Substitutions in a minibinder against a Caulobacter cytochrome c

The target was cytochrome c from an unclassified Caulobacter, possibly one domain of the protein.

Target sequence: MKHPALLVVAVVLAGCQRTPDAPHPSAKVSLQEIMQSQVDAPADAIWGATATISDASGTVTRAPKTDEDWKALRNAAVTLLEAPNLLVMEGRPLLKAGAKVESEEEGWVSNGAQIQAALDKNRPVFNERAWRLQGAAQAVLTAVDKRDVDQLELASSKLLETCHACHGQFWFAPAKP

Starting binder, 64 residues: SEDKEMRFYLRMLRFFQRLIRRYESGELPEMSPEEYERAKRFFYSIMDEFFRYFGIDARDVIAD

Modelled complex:
């Protein structure tokens, strides 16, 4: 073995051919659990950062102040930005076994069977809504990286519209004139 | 039951009410006229939904 360079070249080529199949992404929890933990929770943190309270002046402004405030918002924005990738994954059940849709006892909130039927009929539309959520989350992250409170408020309004549009189509009765 | 969903609707209504008022007073120069008109349409559509789902005129709850 007088030519270790030749052995290294052969090992590198063989190593490339020996790369095992990578694990494929798979859904581990229900869609409702993803919504609660990866969408609702970070969205609540973002909206809570710019409190909206009406008073005699018509406006009460609360804003992130500390590095920790902005870091927490950034973590929430990143979570929300990646959540659409989880929402569109194939094989994700709507509900955990034995669970019910939150607030389904309300006459205008759909039950699990109704939501599943809407998803089955309109999966491409559901995925498009998830990509709109990703766009809204990107606008929030951009505002947070600039520490621009007004831009954050505008991005948060787009986020609220996006959440409502998806829930209105799949979870709630459609609004009608 | 209705408590959580009603709170979400009220949050949307109060958020957009503030946003609209800030624009109208010149406090949001980054907000375009097109964004303002969209925000107003959304605000009033949510008010209509709030009445339809809860039987409450949102103006009685979010009054100035």
């Amino acid at each position: 073995m007088k030519h270790p360079a030749l052995l290294v070249v052969a090992v590198v080529l063989a190593g490339c051919q020996r790369t095992p199949d990578a694990p494929h992404p798979s859904a581990k929890v229900s869609l409702q659990e993803i919504m609660q933990s990866q969408v609702d929770a970070p969205a609540d943190a973002i909206w809570g950062a710019t409190a909206t309270i009406s008073d005699a002046s018509g406006t009460v402004t609360r804003a992130p102040k500390t590095d920790e405030d902005w870091k927490a918002l950034r973590n929430a924005a990143v979570t929300l930005l990646e959540a659409p990738n989880l929402l569109v994954m194939e094989g994700r059940p709507l509900l955990k076994a034995g669970a019910k849709v939150e607030s389904e006892e309300e006459g205008w909130v759909s039950n699990g069977a109704q939501i599943q039927a809407a998803l089955d009929k309109n999966r491409p539309v559901f995925n498009e809504r998830a990509w709109r959520l990703q766009g809204a989350a990107q606008a929030v992250l951009t505002a947070v990286d600039k520490r621009d409170v007004d831009q954050l408020e505008l991005a948060s309004s787009k986020l609220l519209e996006t959440c409502h549009a998806c829930h209105g189509q799949f979870w709630f009765a459609p609004a009608k004139p | 039951s209705e408590d959580k969903e009603m709170r979400f609707y009220l949050r949307m209504l109060r958020f957009f009410q503030r946003l609209i008022r800030r624009y109208e007073s010149g406090e949001l120069p980054e907000m375009s006229p097109e964004e303002y008109e969209r925000a107003k349409r959304f605000f009033y559509s949510i008010m209509d939904e709030f009445f339809r789902y809860f039987g409450i005129d949102a103006r009685d709850v979010i009054a100035d």

All structures and binding outcomes described here were computed, and none was measured.

The first trial was F15I+I46P. In the binder's first helix, F15 lay against the target's E153, S156, S157 and L160; in its second, I46 touched the target's H164. The pair was predicted to weaken binding greatly, and no reliable pose emerged. Proline probably disrupted the helix, although the two substitutions were not separated.

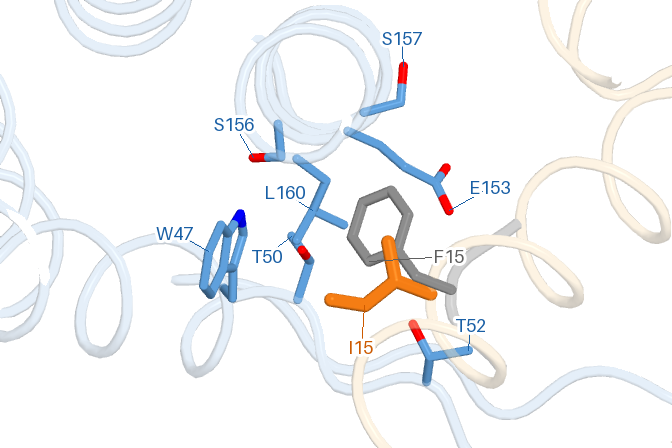
F15I laid onto the earlier pose, with the old side chain gray, the new one orange, and target residues including E153, S157 and L160 blue. The close-ups each come from a single predicted structure, whose polar contacts are dashed; the text goes by what most predictions agree on, which may be fewer bonds.

R52S shortened a second-helix arginine that touched the target's A175. The model suggested about equal potency, and the starting design was retained. Serine made no lasting target contact, so the arginine's contact seemed dispensable.

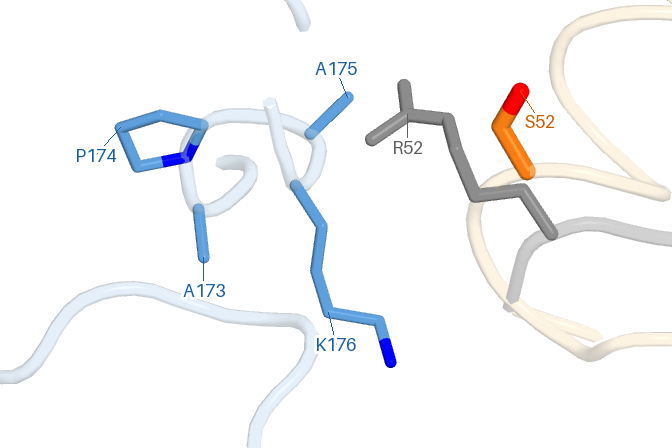
R52S beside target residues A173 to K176.

F8M+R22H changed the first helix, where F8 rested on the target's W47 and R22 formed salt bridges with its D150 and E153. The variant was predicted to bind far less avidly than the starting design. It had no dependable pose, and the loss of either an aromatic ring or a positive charge could have been responsible.

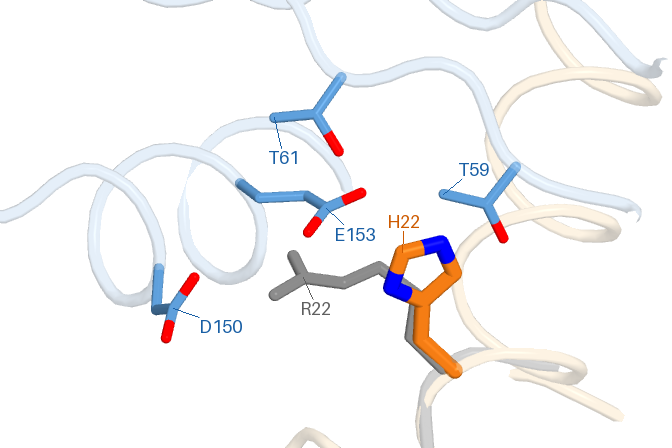
R22H laid onto the earlier pose, near target D150 and E153.

M12N replaced a first-helix methionine lying against the target's H164. It made predicted binding much weaker. Asparagine only grazed the target's L160, and the binder's R11 lost contact with target W47. A short, polar amide probably could not fill the space occupied by the longer, nonpolar methionine.

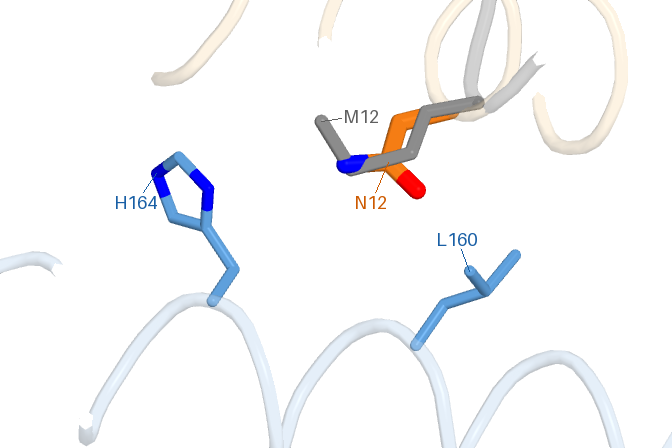
M12N with target L160 and H164.

F15D+M31N altered F15, on the target's E153 to L160 stretch, and M31, a binder loop residue touching target L154. The prediction was a worse binder. Aspartate reached only the target's L160, asparagine scarcely met its L154, and the salt bridge from binder R11 to target D44 disappeared. Both substitutions removed nonpolar surface, and the added negative charge may have been unwelcome near the target's E153.

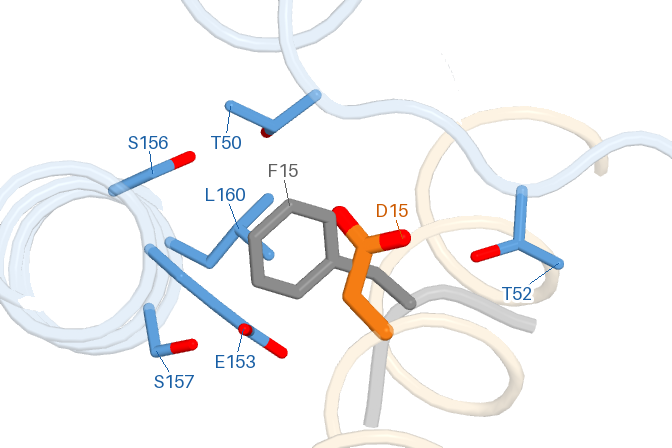
F15D with target E153, S156, S157 and L160.

R22H was next tried alone, again removing the arginine paired with the target's D150 and E153. It greatly weakened predicted binding. The binder took a different pose, with H22 hydrogen-bonded to target S157 and touching L160. Histidine is shorter and mostly uncharged at neutral pH, so it probably could not hold the acidic pair. This substitution could by itself account for the result of F8M+R22H.

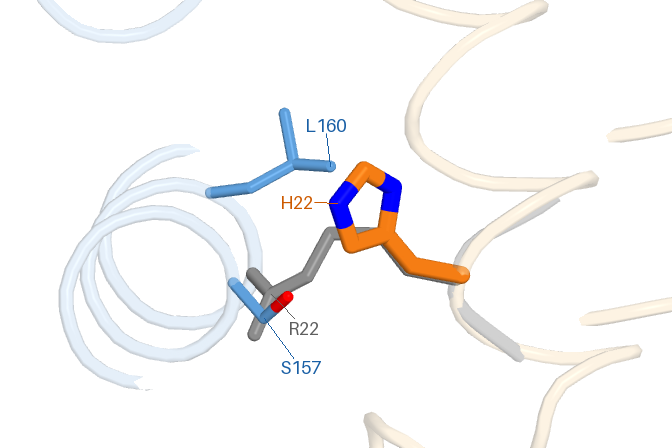
R22H near target S157 and L160, with the old binder laid onto the new pose.

F16H replaced a first-helix phenylalanine touching the target's S157, L160 and E161. In the model it rendered the binder more potent, and the variant became the best design so far. Histidine stayed against the serine and leucine and added a hydrogen bond to the glutamate, while binder F8 gained contacts with target C163 and H164. A polar ring probably suited this partly charged site better than a purely nonpolar one.

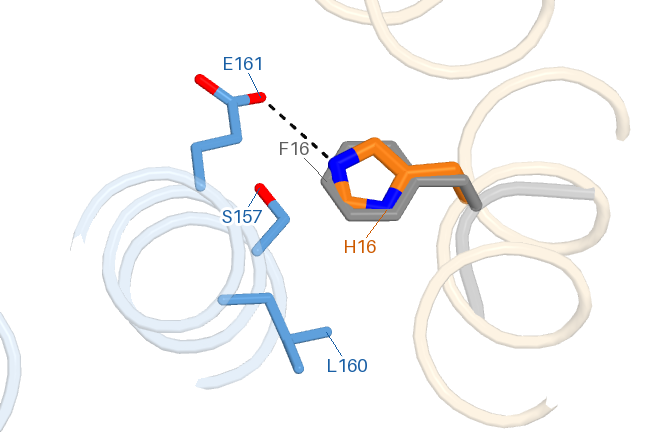
F16H with target S157, L160 and E161.

M31W+Y53L was made on the F16H design. Binder M31 touched the target's L154, while Y53, in the second helix, lay against target W108, A173 and A175 and hydrogen-bonded to the A173 backbone. The variant was expected to bind far less avidly. Tryptophan still met the target's L154, but leucine lost the hydrogen bond and only brushed W108 and A175. Loss of the tyrosine was a plausible cause, though the bulky tryptophan may have contributed.

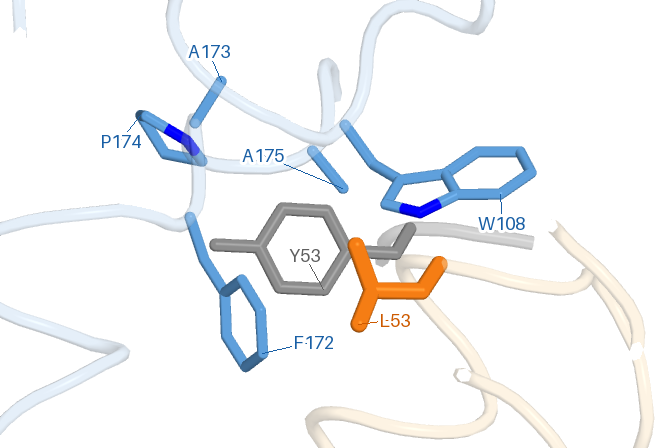
Y53L with target W108, A173 and A175.

F15Y+R18N changed F15, against the target's E153 to L160 stretch, and the nearby R18, which hydrogen-bonded to target T50 and T52 and formed a salt bridge with E153. Predicted binding was about the same, and the pair was not kept. Tyrosine preserved the ring's contacts and added a hydrogen bond to target T50, whereas asparagine hardly reached E153. A gain at one position may have offset a loss at the other.

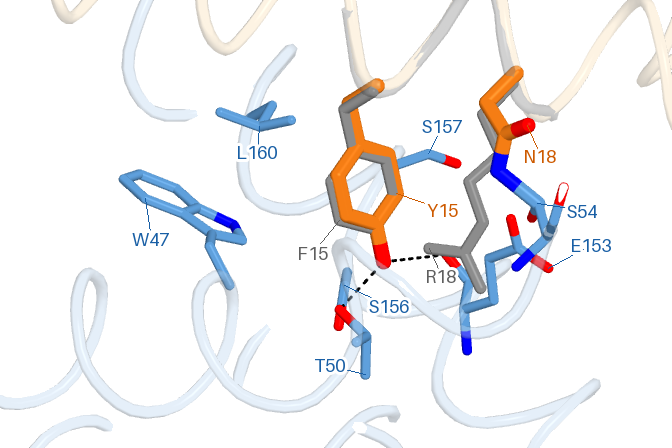
F15Y+R18N with target T50, E153, S157 and L160.

R22K exchanged the arginine bridging the target's D150 and E153 for another basic residue. The prediction was a neutral change, which was not adopted. Lysine retained only the bridge to E153. Together with the histidine result, this suggested that a long, positively charged side chain mattered more than arginine itself.

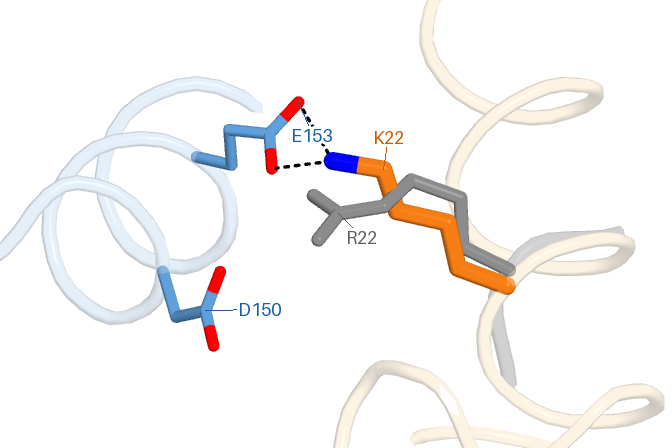
R22K with target D150 and E153.

F15I+R22K replaced both the ring over the target's E153 to L160 stretch and the arginine at its acidic pair. Predicted binding was essentially unchanged, and the F16H design stood. Isoleucine touched target W47, S157 and L160, and lysine bridged both D150 and E153. Binder position 15 thus seemed to accept a nonaromatic hydrophobe, which pointed toward proline as the main problem in the first trial.

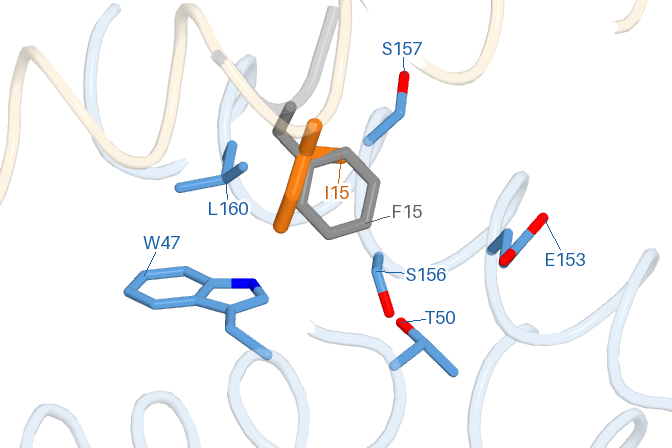
F15I with target W47, S157 and L160.

F8N+E30Y removed a ring touching the target's W47, C163 and H164, along with a binder loop glutamate that sat near the like-charged target D148 and hydrogen-bonded to the Q151 backbone. The model rated the variant less potent than the best design so far. Asparagine held no steady contact, and tyrosine only skimmed the target's D148, Q151 and L154. Lost aromatic packing probably outweighed any relief of repulsion, though neither substitution was tried alone.

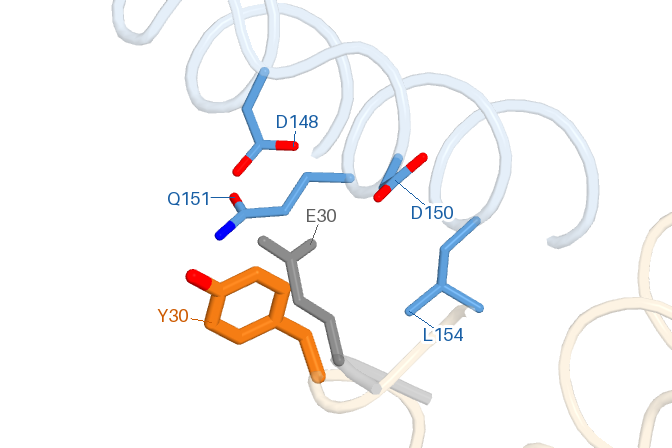
E30Y with target D148, Q151 and L154.

R22K+R52L replaced the arginines that met the target's D150 and E153 and its A175, respectively. The variant was predicted to bind more avidly and became the best design so far, carrying F16H with it. Lysine bridged to target E153, leucine had no persistent target contact, and binder R18 gained a hydrogen bond to target T50. These contacts did not clearly explain the gain. Since R22K alone had been neutral, it presumably required R52L, alone or in combination.

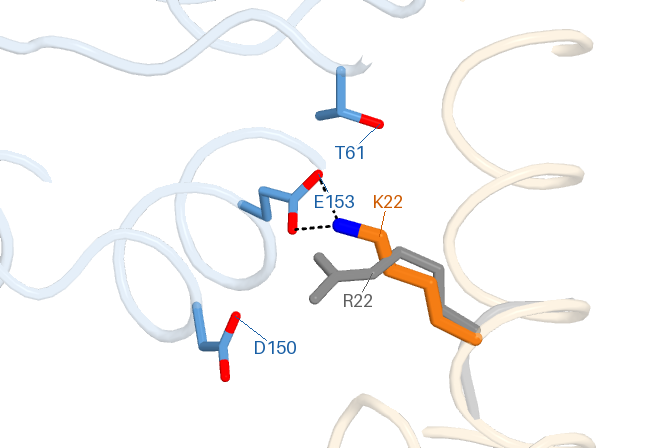
R22K with target T61, D150 and E153.

R38N, made on this new design, removed a second-helix arginine that formed a salt bridge with the target's E161 but also lay near its positive K158. It made no appreciable difference to predicted binding and was set aside. Asparagine had no stable target contact, so an attraction and a repulsion may have been lost together.

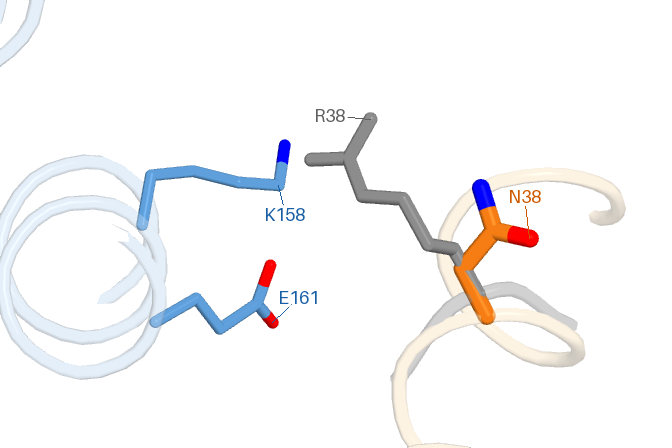
R38N with target K158 and E161.

R18H+E30I changed the arginine that engaged the target's T50, A51, T52 and E153, and the loop glutamate beside its D148 and Q151. The model indicated a neutral change, so neither was kept. Histidine made only a hydrogen bond to target E153, while isoleucine settled against D150, Q151 and L154. Better loop packing may have compensated for the smaller polar network.

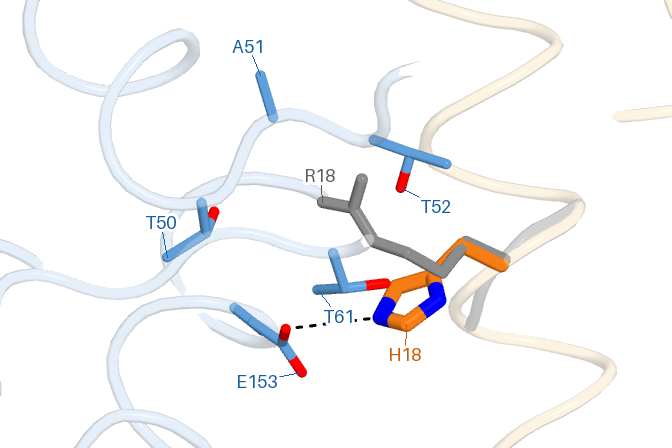
R18H with target T50, T52 and E153.

R14A+Y53R replaced a first-helix arginine with no steady target contact and the tyrosine resting on the target's W108. The pair weakened predicted binding. Alanine also made no contact, while the new arginine hydrogen-bonded to the target's A173 backbone but left W108. Binder E5 also lost its hold on target S103. The missing aromatic contact was the likelier cause.

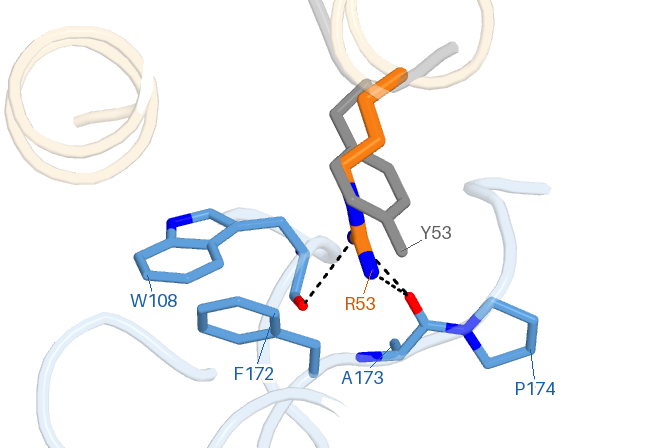
Y53R with target W108 and A173.

Y53T changed only the tyrosine against the target's W108. The computed result was a less potent binder. Threonine still touched the tryptophan, but binder E5 again lost target S103. As leucine and arginine had also appeared in poorer variants, this site probably needed a broad aromatic ring, which mere contact could not replace.

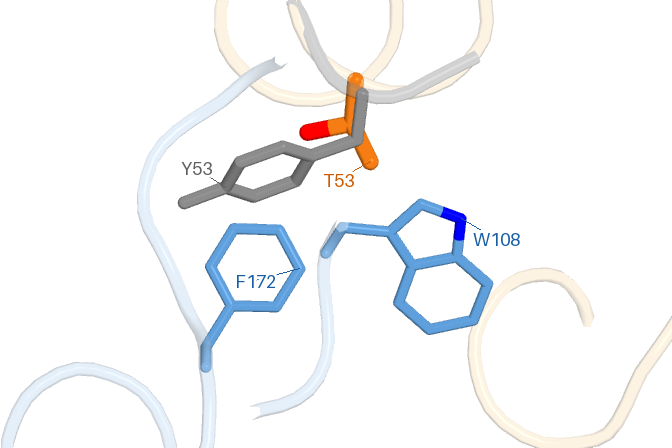
Y53T with target W108 and F172.

L28I altered a binder loop leucine touching the target's D150. The variant was expected to bind about as well as the best design so far and was not kept. Isoleucine retained that contact and also reached target L154, suggesting that either similarly sized hydrophobe would serve.

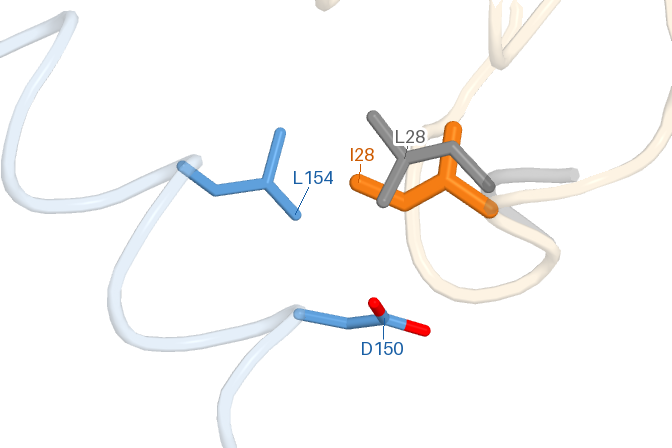
L28I with target D150 and L154.

The best design overall was F16H+R22K+R52L. It was predicted to bind far better than the starting design, with a confidently modelled interface.

Final sequence: SEDKEMRFYLRMLRFHQRLIRKYESGELPEMSPEEYERAKRFFYSIMDEFFLYFGIDARDVIAD

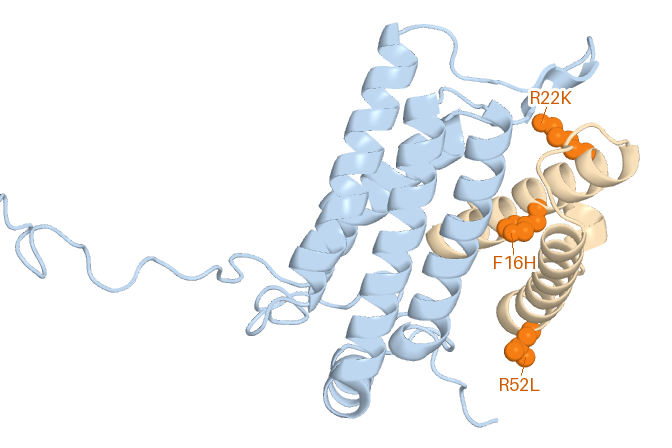
The final complex, with the target pale blue, the binder pale orange, and side chains that differ from the start shown as orange spheres.

For this target, the predictions favor a first binder helix that covers the target's W47, L160 and H164 with nonpolar side chains: phenylalanine at binder position 8, methionine at 12, and an aromatic residue or isoleucine at 15. Beside them, they favor histidine at 16 to hydrogen-bond with target E161, and lysine or arginine at 22 to pair with target E153. In the second helix they favor tyrosine at 53 against target W108. Leucine at 52 accompanied a predicted gain without a steady target contact, while binder positions 18, 28, 30 and 38 tolerated some change.

The predictions argue most directly against asparagine at binder position 12, histidine at 22 and threonine at 53. On the less certain evidence of paired substitutions, they also disfavor small polar residues at 8, 15 and 31, leucine or arginine at 53, and proline within the second helix.